# Mutating a minibinder against a HicB-like antitoxin

Target, a HicB-like antitoxin domain-containing protein from Bacillales: MIKAYTYPVIFALEDTETDEGDFPVYIRIPDLMDAGFSFAASAGNTEDDILAIASDCMKMSLADGLRRDLQAPIASKLDNVDLKRHLSRYDDEDINLKSIAIEWIKTEV

Starting minibinder, 67 residues: SYEEFAEKVAEFIKEVFPDALSVEIKAIKIIRDKETNEDMLKITFLVKFPGGRKMFRPVIRPTSEVN

The predicted pose of the binder on its target:
């Protein structure tokens, strides 16, 4: 049975140049990160289809976690999303931020 | 091994995204989770789709789950 899931997702644009005018976009799904799901801390490199990329990222994270018998968490309310904690959780993350957005992303698994 | 685990994950990515043209393992690293102070395995995949779109997908898992 296919189920729909909706979570708040952090989009963080790093202030680095890989090409003139282009910056990497970091994607974080806080509720899935906190619940121990893999794929919930990801990165993309195009602003085109960025919402679709986030939906695919969420789909992969849920597909992996649910088959491992993790329980899908309840989505956080916006004011409970801790942006800094989820952007710098791992020792290889040194994000020089230009901008941050939060969007509600839906996926079907 | 970490490489064997990465190959199994790559197979699963292809199952979830059957339209993907390729799934490539780009990096395997050990990193530290600053909240739990645990060693984590980070596997970075490049997934290519029809139309030229590419996505990078890090898998992050405690190293204890991989042995």

The site has three parts. The binder's first helix lies against target F39 and the helical residues K59, M60 and A63. Its third strand runs along target S38 to S42, while its first strand and the following loop meet target R89 to D92.

All structures and outcomes here are computed by a structure prediction model, not measured. Each variant is compared with the parent, the best design up to that point.

## Variant 1: K54E/P58T

In the binder's third strand, K54 only grazes target N45, and P58 rests on target A41 and S42. The pair is predicted to diminish binding sharply. The model cannot place the variant confidently, so contacts offer no explanation, and the parent stays.

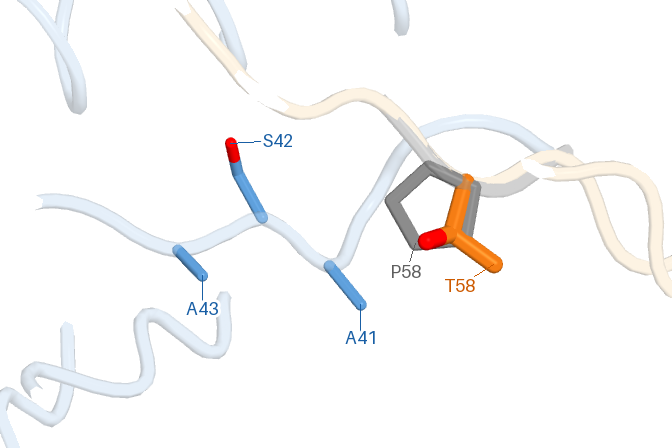
P58T beside target A41, S42 and A43, with the old side chain gray, the new one orange and target residues blue, as in all close-ups. Only one of the repeated predictions is pictured each time, with dashes for its possible hydrogen bonds; the discussion ignores those that don't recur across predictions.

## Variant 2: R32Q/D33S

Binder R32 hydrogen-bonds through its backbone to target D91 and packs against it. D33 touches target R89 and Y90, forming a salt bridge with R89. By the model, this variant is less likely to bind. Q32 retains the hydrogen bonds but not the packing, and S33 touches only Y90. Removing charges that complement the target loop is a plausible cost. Both mutations are dropped.

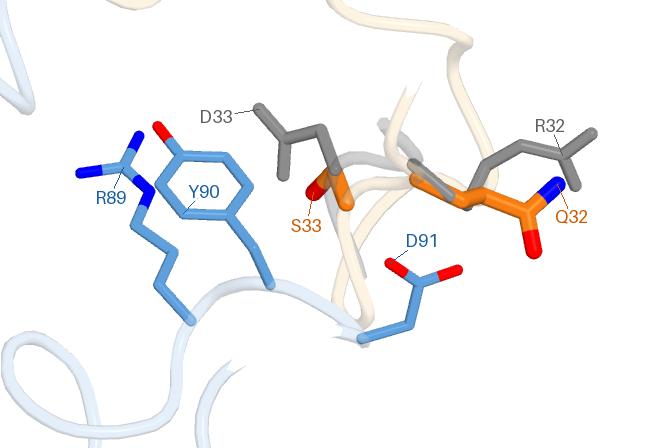
R32Q/D33S with target R89, Y90 and D91.

## Variant 3: E35K/F56S

Binder E35, in a loop, forms salt bridges with target R85 and R89. F56 hydrogen-bonds through its backbone to target S42. Predicted binding falls steeply, and the parent is unchanged. No reliable pose emerges, though a lysine facing arginines could be repelled.

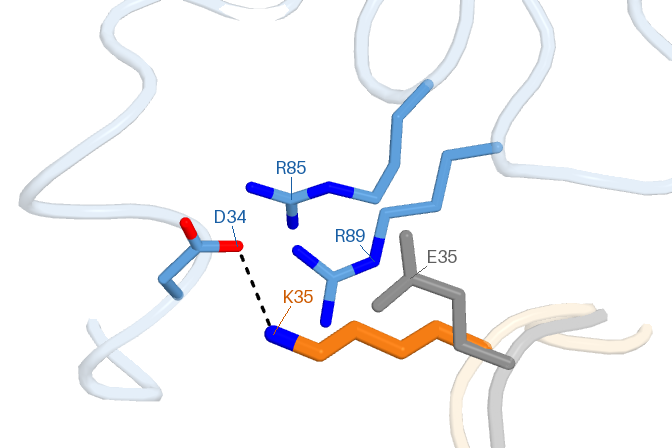
E35K with target D34, R85 and R89.

## Variant 4: V16Q/I31N/R57W

Binder V16 lies on target K59, M60 and A63, and I31 on target Y90 and D92. R57 touches target F39 and C57 and hydrogen-bonds to the target's I53 backbone. These mutations are predicted to diminish binding and are discarded. The pose is uncertain; either the polar replacements or tryptophan's bulk could disturb packing.

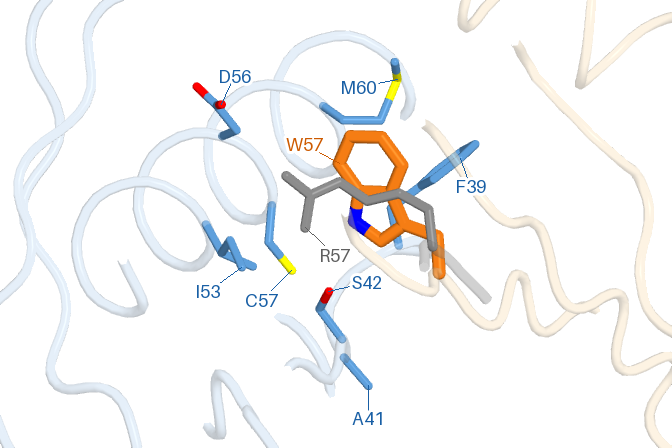
R57W among target F39, I53, D56, C57 and M60.

## Variant 5: D33N/E35D/F56K

Binder D33 and E35 supply the salt bridges to target R89, and F56 bonds to target S42. The model rates this variant far less likely to bind and finds no convincing pose. Neutralizing one acid and shortening the other may weaken the charge pairing, but F56K could also contribute. The parent stands.

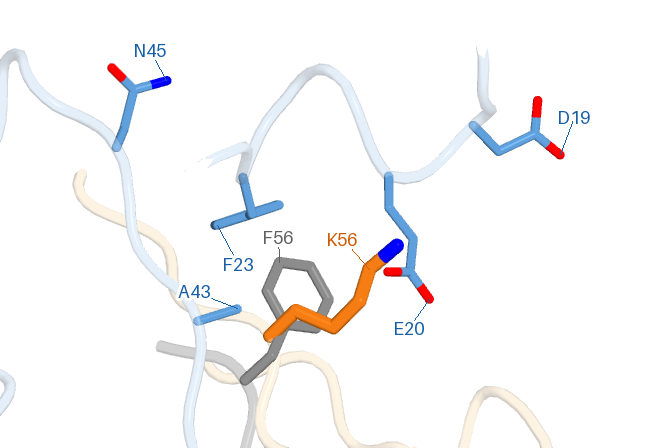
F56K near target E20, F23, A43 and N45.

## Variant 6: F17K/P58K/V59M

Binder F17 covers target D56, K59 and M60, P58 meets target A41 and S42, and V59 touches target F39. A large loss of binding is predicted, so nothing carries forward. There is no dependable pose, but placing lysines at packing positions may be unfavorable.

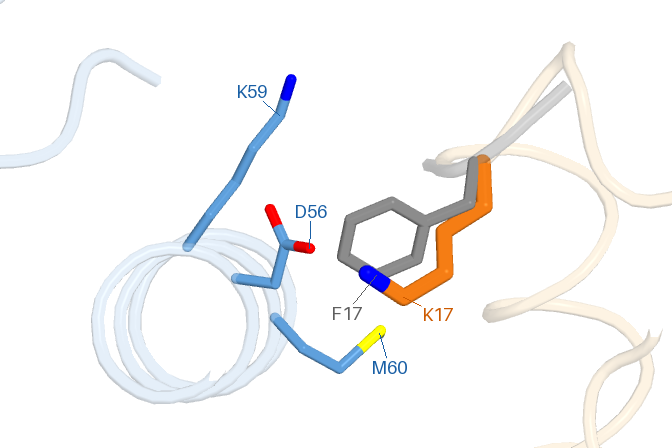
F17K with target D56, K59 and M60, the variant laid onto the parent's pose.

## Variant 7: F56E/R57L

Binder F56 bonds through its backbone to target S42, while R57 lies against target F39 and C57 and bonds to the target's I53 backbone. This pair is predicted to boost binding and becomes the parent.

E56 preserves the S42 bond. L57 gives up the I53 bond but adds target M60 to its packing, and binder M55 now reaches target C57. Leucine probably suits this nonpolar patch better than a charged side chain, although its effect cannot be separated from that of E56.

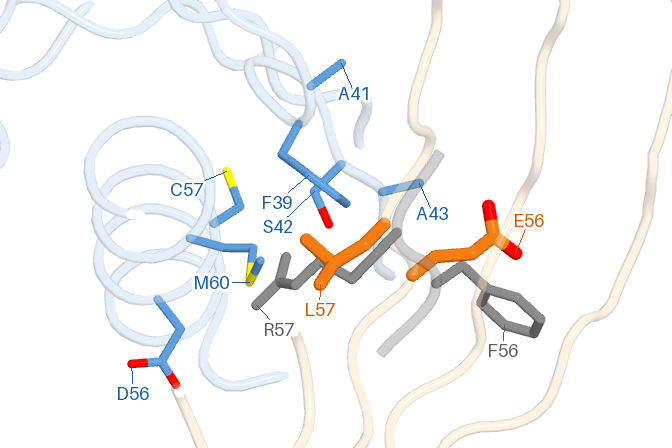
F56E/R57L with target F39, S42, A43, C57 and M60.

## Variant 8: F12E/R61E

Binder F12 spreads over target M60, A63, D64 and R67. R61 hydrogen-bonds to target S38 and pairs with target D64, but sits near the like-charged target R68. By the model, the variant is more likely to bind, and both mutations are kept.

E12 forms a salt bridge with R68, E61 retains the S38 bond, and binder E15 gains a salt bridge with R67. Matching these arginines with acids seems to outweigh the lost aromatic packing and E12's proximity to D64.

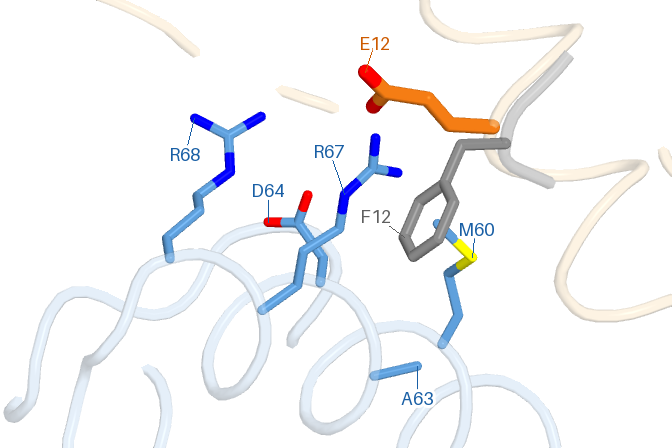
F12E with target M60, A63, D64, R67 and R68.

## Variant 9: R53K/P58I/V59F

In the third strand, binder R53 pairs with target D56, P58 touches target A41, and V59 touches target F39. Together the mutations are predicted to boost binding, giving a new parent.

K53 keeps the salt bridge. I58 makes backbone hydrogen bonds with target F39 and A41 and packs on A41 and S42, while F59 covers target S38 as well as F39. Isoleucine has the backbone NH that proline lacks, which probably improves strand pairing. Threonine and lysine have it too, so their earlier results suggest that the side chain or the accompanying mutations also matter.

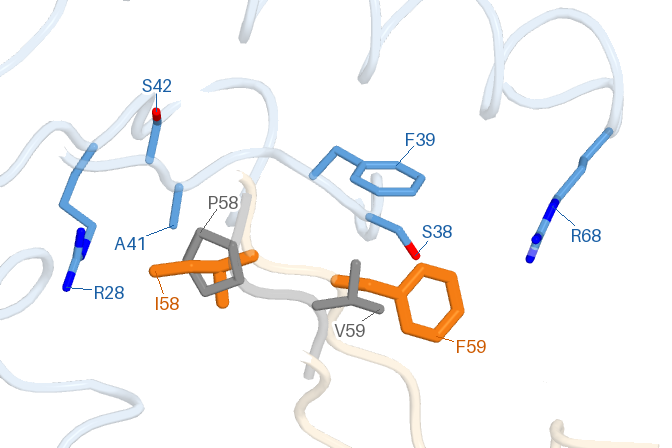
P58I/V59F with target S38, F39, A41 and S42.

## Variant 10: L57K/I60P

Binder L57 packs against target C57 and M60. I60 touches target Y90 and hydrogen-bonds through its backbone to target S38. The variant is much less likely to bind, by the model, and is set aside. No pose is trustworthy, but lysine returns a charge to the nonpolar patch and proline could disrupt the strand.

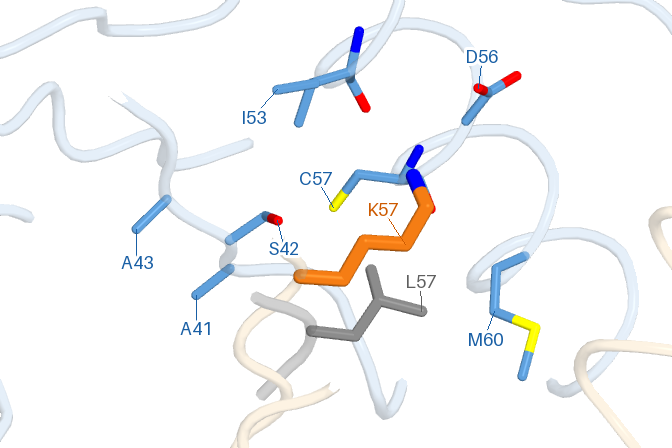
L57K among target A41, I53, C57 and M60.

## Variant 11: K42L/E56N

Binder K42, in the second strand, pairs with target D91. E56 now packs on target F23 and A43 and bonds through its backbone to target S42 and A43. The changes are predicted to diminish binding, so the parent remains. L42 has no steady target contact, and N56 loses the A43 hydrogen bond while keeping the rest. Either loss could be responsible.

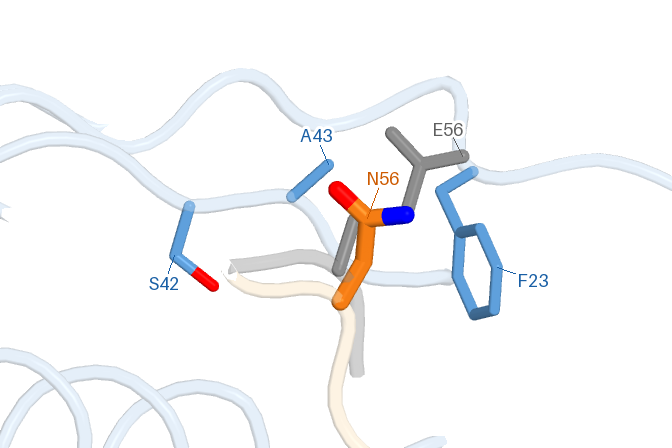
E56N with target F23, S42 and A43.

## Variant 12: E3K/F17L

Binder E3, in the first helix, has no steady target contact, while F17 touches target D56 and M60. The model finds this variant more likely to bind, and it becomes the parent.

K3 also makes no steady contact, and L17 touches only D56. Elsewhere, binder K29 and I31 engage target D92, while binder K34 and K42 lose bonds to target D91. The local contacts do not explain the gain; a small shift in how the binder sits may contribute.

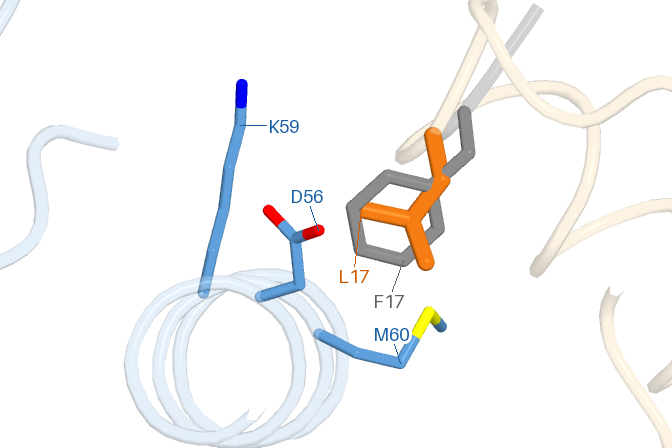
F17L with target D56, K59 and M60.

## Variant 13: E56Q/F59H/I60D

Binder E56 lies along target F23, S42 and A43, F59 covers target S38 and F39, and I60 meets target S38 and Y90. Predicted binding declines, and the mutations are dropped.

H59 and D60 add hydrogen bonds to S38, and D60 also bonds to Y90. However, Q56 stops packing on A43, binder F45 leaves F39, and binder E35 loses its salt bridge with target R89. The new polar contacts apparently do not compensate.

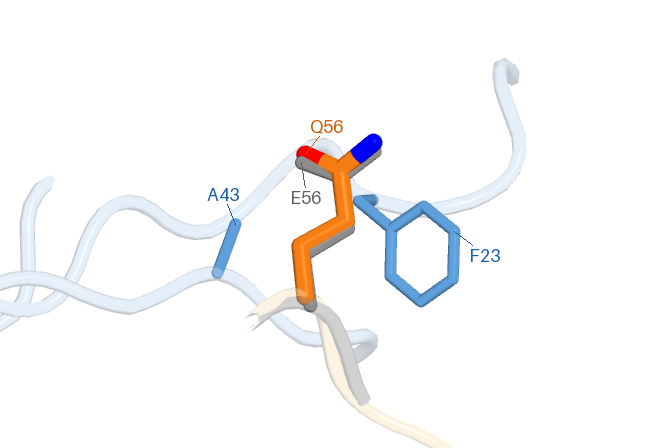
E56Q with target F23 and A43.

## Variant 14: K42H/E56Y

In this parent, binder K42 pairs with target D92, and E56 packs on target F23 and A43. The pair is predicted to diminish binding greatly and is not kept.

H42 touches target Y90 instead, and binder K29 and I31 also let go of D92. Y56 retains its backbone bonds but loses F23. Releasing both D92 and F23 may account for the drop.

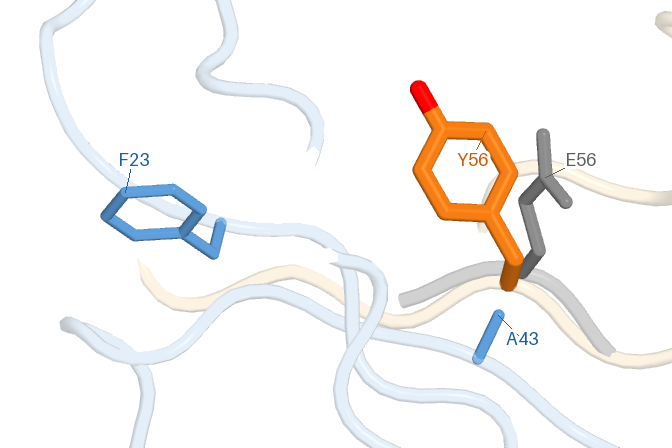
E56Y with target F23 and A43.

## Variant 15: E56F/I58P

Both mutations restore starting residues. Binder E56 packs on target F23 and A43, and I58 touches target A41 and S42, with a backbone bond to A41. By the model, the reversion is far less likely to bind, and the parent holds.

F56 keeps its backbone bonds but loses the packing, and binder L46 also leaves F23. P58 touches A41 without hydrogen-bonding to it, consistent with proline interrupting the strand pairing.

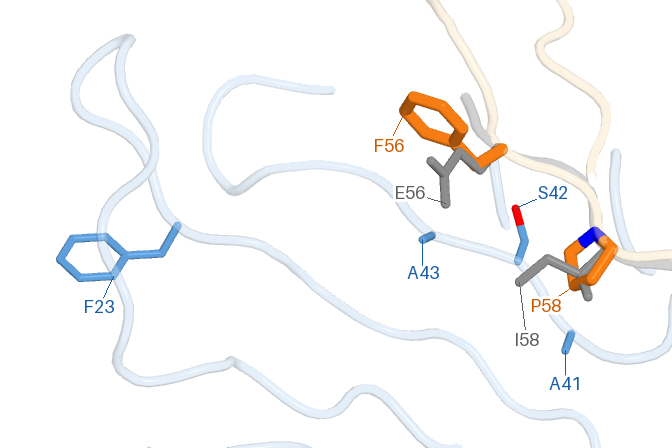
E56F/I58P with target F23, A41, S42 and A43.

## Variant 16: E12D/I58Y

Binder E12 now touches target M60 and D64 and pairs with target R67, while I58 lies along target A41 and S42. Predicted binding is essentially unchanged, so the parent stays.

The shorter D12 only brushes M60 and R67. Y58 bonds to the backbones of target F39 and A41 and extends its packing to target A43, which binder E56 stops packing against. Gains and losses may cancel.

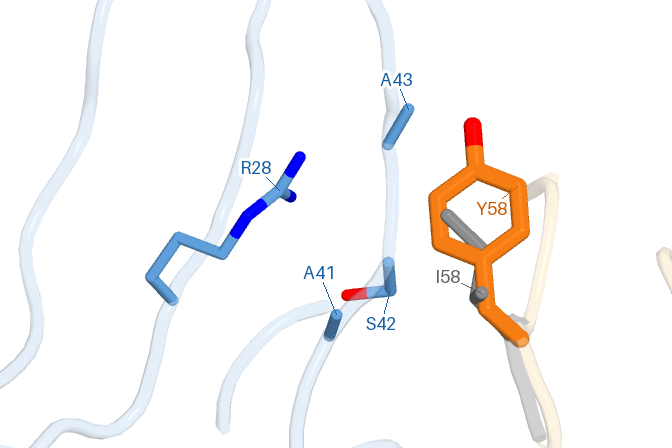
I58Y with target R28, A41, S42 and A43.

## Variant 17: M40D/F59L

Binder M40, in the second strand, touches target Y90, and F59 covers target S38 and F39. These mutations are predicted to diminish binding and are left behind. D40 makes no steady contact, L59 reaches only F39, and binder E15 loses its salt bridge with target R67. The smaller side chains probably cover too little of the target.

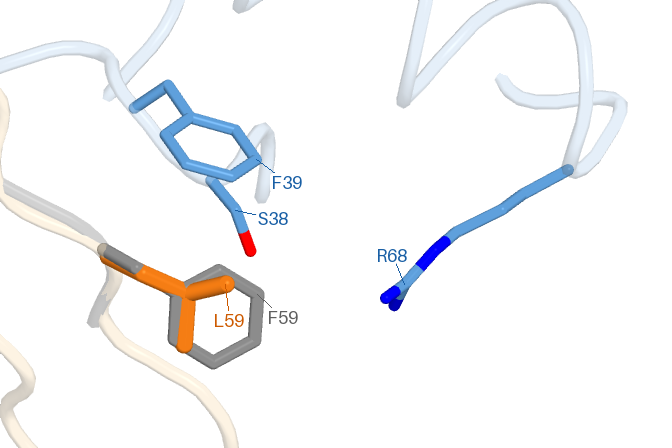
F59L with target S38, F39 and R68.

## Variant 18: E12Y/L17E/E35Y

Binder E12 pairs with target R67, L17 touches target D56, and E35 pairs with target R85 and R89. The model makes this variant much less likely to bind, and the parent is retained.

Y12 packs broadly and hydrogen-bonds to R67, and Y35 still touches R85 and R89, but neither can form salt bridges. E17 leaves D56, perhaps repelled, and binder V16 loses target K59 and A63. Aromatic packing does not seem to make up for these losses.

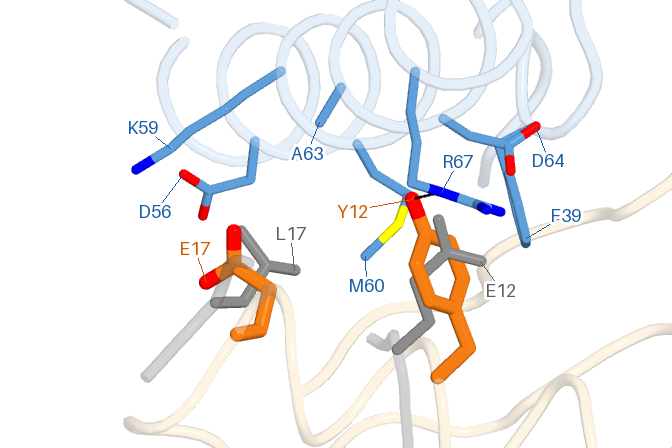
E12Y/L17E with target F39, D56, K59, M60, D64 and R67.

## The final design

Variant 12 is the best overall: SYKEFAEKVAEEIKEVLPDALSVEIKAIKIIRDKETNEDMLKITFLVKFPGGKKMELIFIEPTSEVN

It carries E3K/F12E/F17L/R53K/F56E/R57L/P58I/V59F/R61E. Its modelled interface is confident, and it is predicted to be far more likely to bind than the starting design.

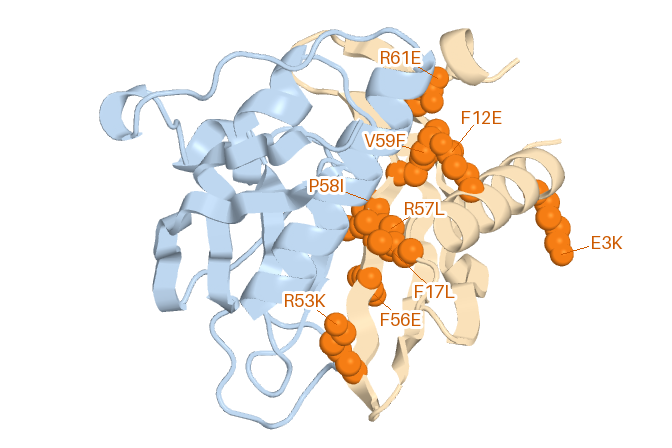
The final complex, with the target pale blue, the binder pale orange and side chains that differ from the start as orange spheres.

## What the predictions favor against this target

Every variant changes several residues, so these preferences are inferences. At the center, the predictions favor a proline-free binder strand paired with target S38 to A43. Leucine at 57 fits target F39, C57 and M60, isoleucine or possibly tyrosine suits 58, and phenylalanine at 59 covers target S38 and F39. Glutamate is favored at 56, beside target F23 and A43, though no salt bridge explains why. Binder V9, I13 and V16 add nonpolar packing on target F39 and the M60 helix, while I31, M40 and I60 cover target Y90.

Around this core, the model favors complementary charges: binder E12, E15 and E61 for target R67 and R68, binder D33 and E35 for target R85 and R89, and binder K29 and K42 for target D92. The backbone of binder residues 32 and 34 also holds that loop.

The predictions argue against charged side chains at 17 and 57, proline at 58 or 60, smaller or polar replacements for F59, and giving up the peripheral salt bridges for extra bulk.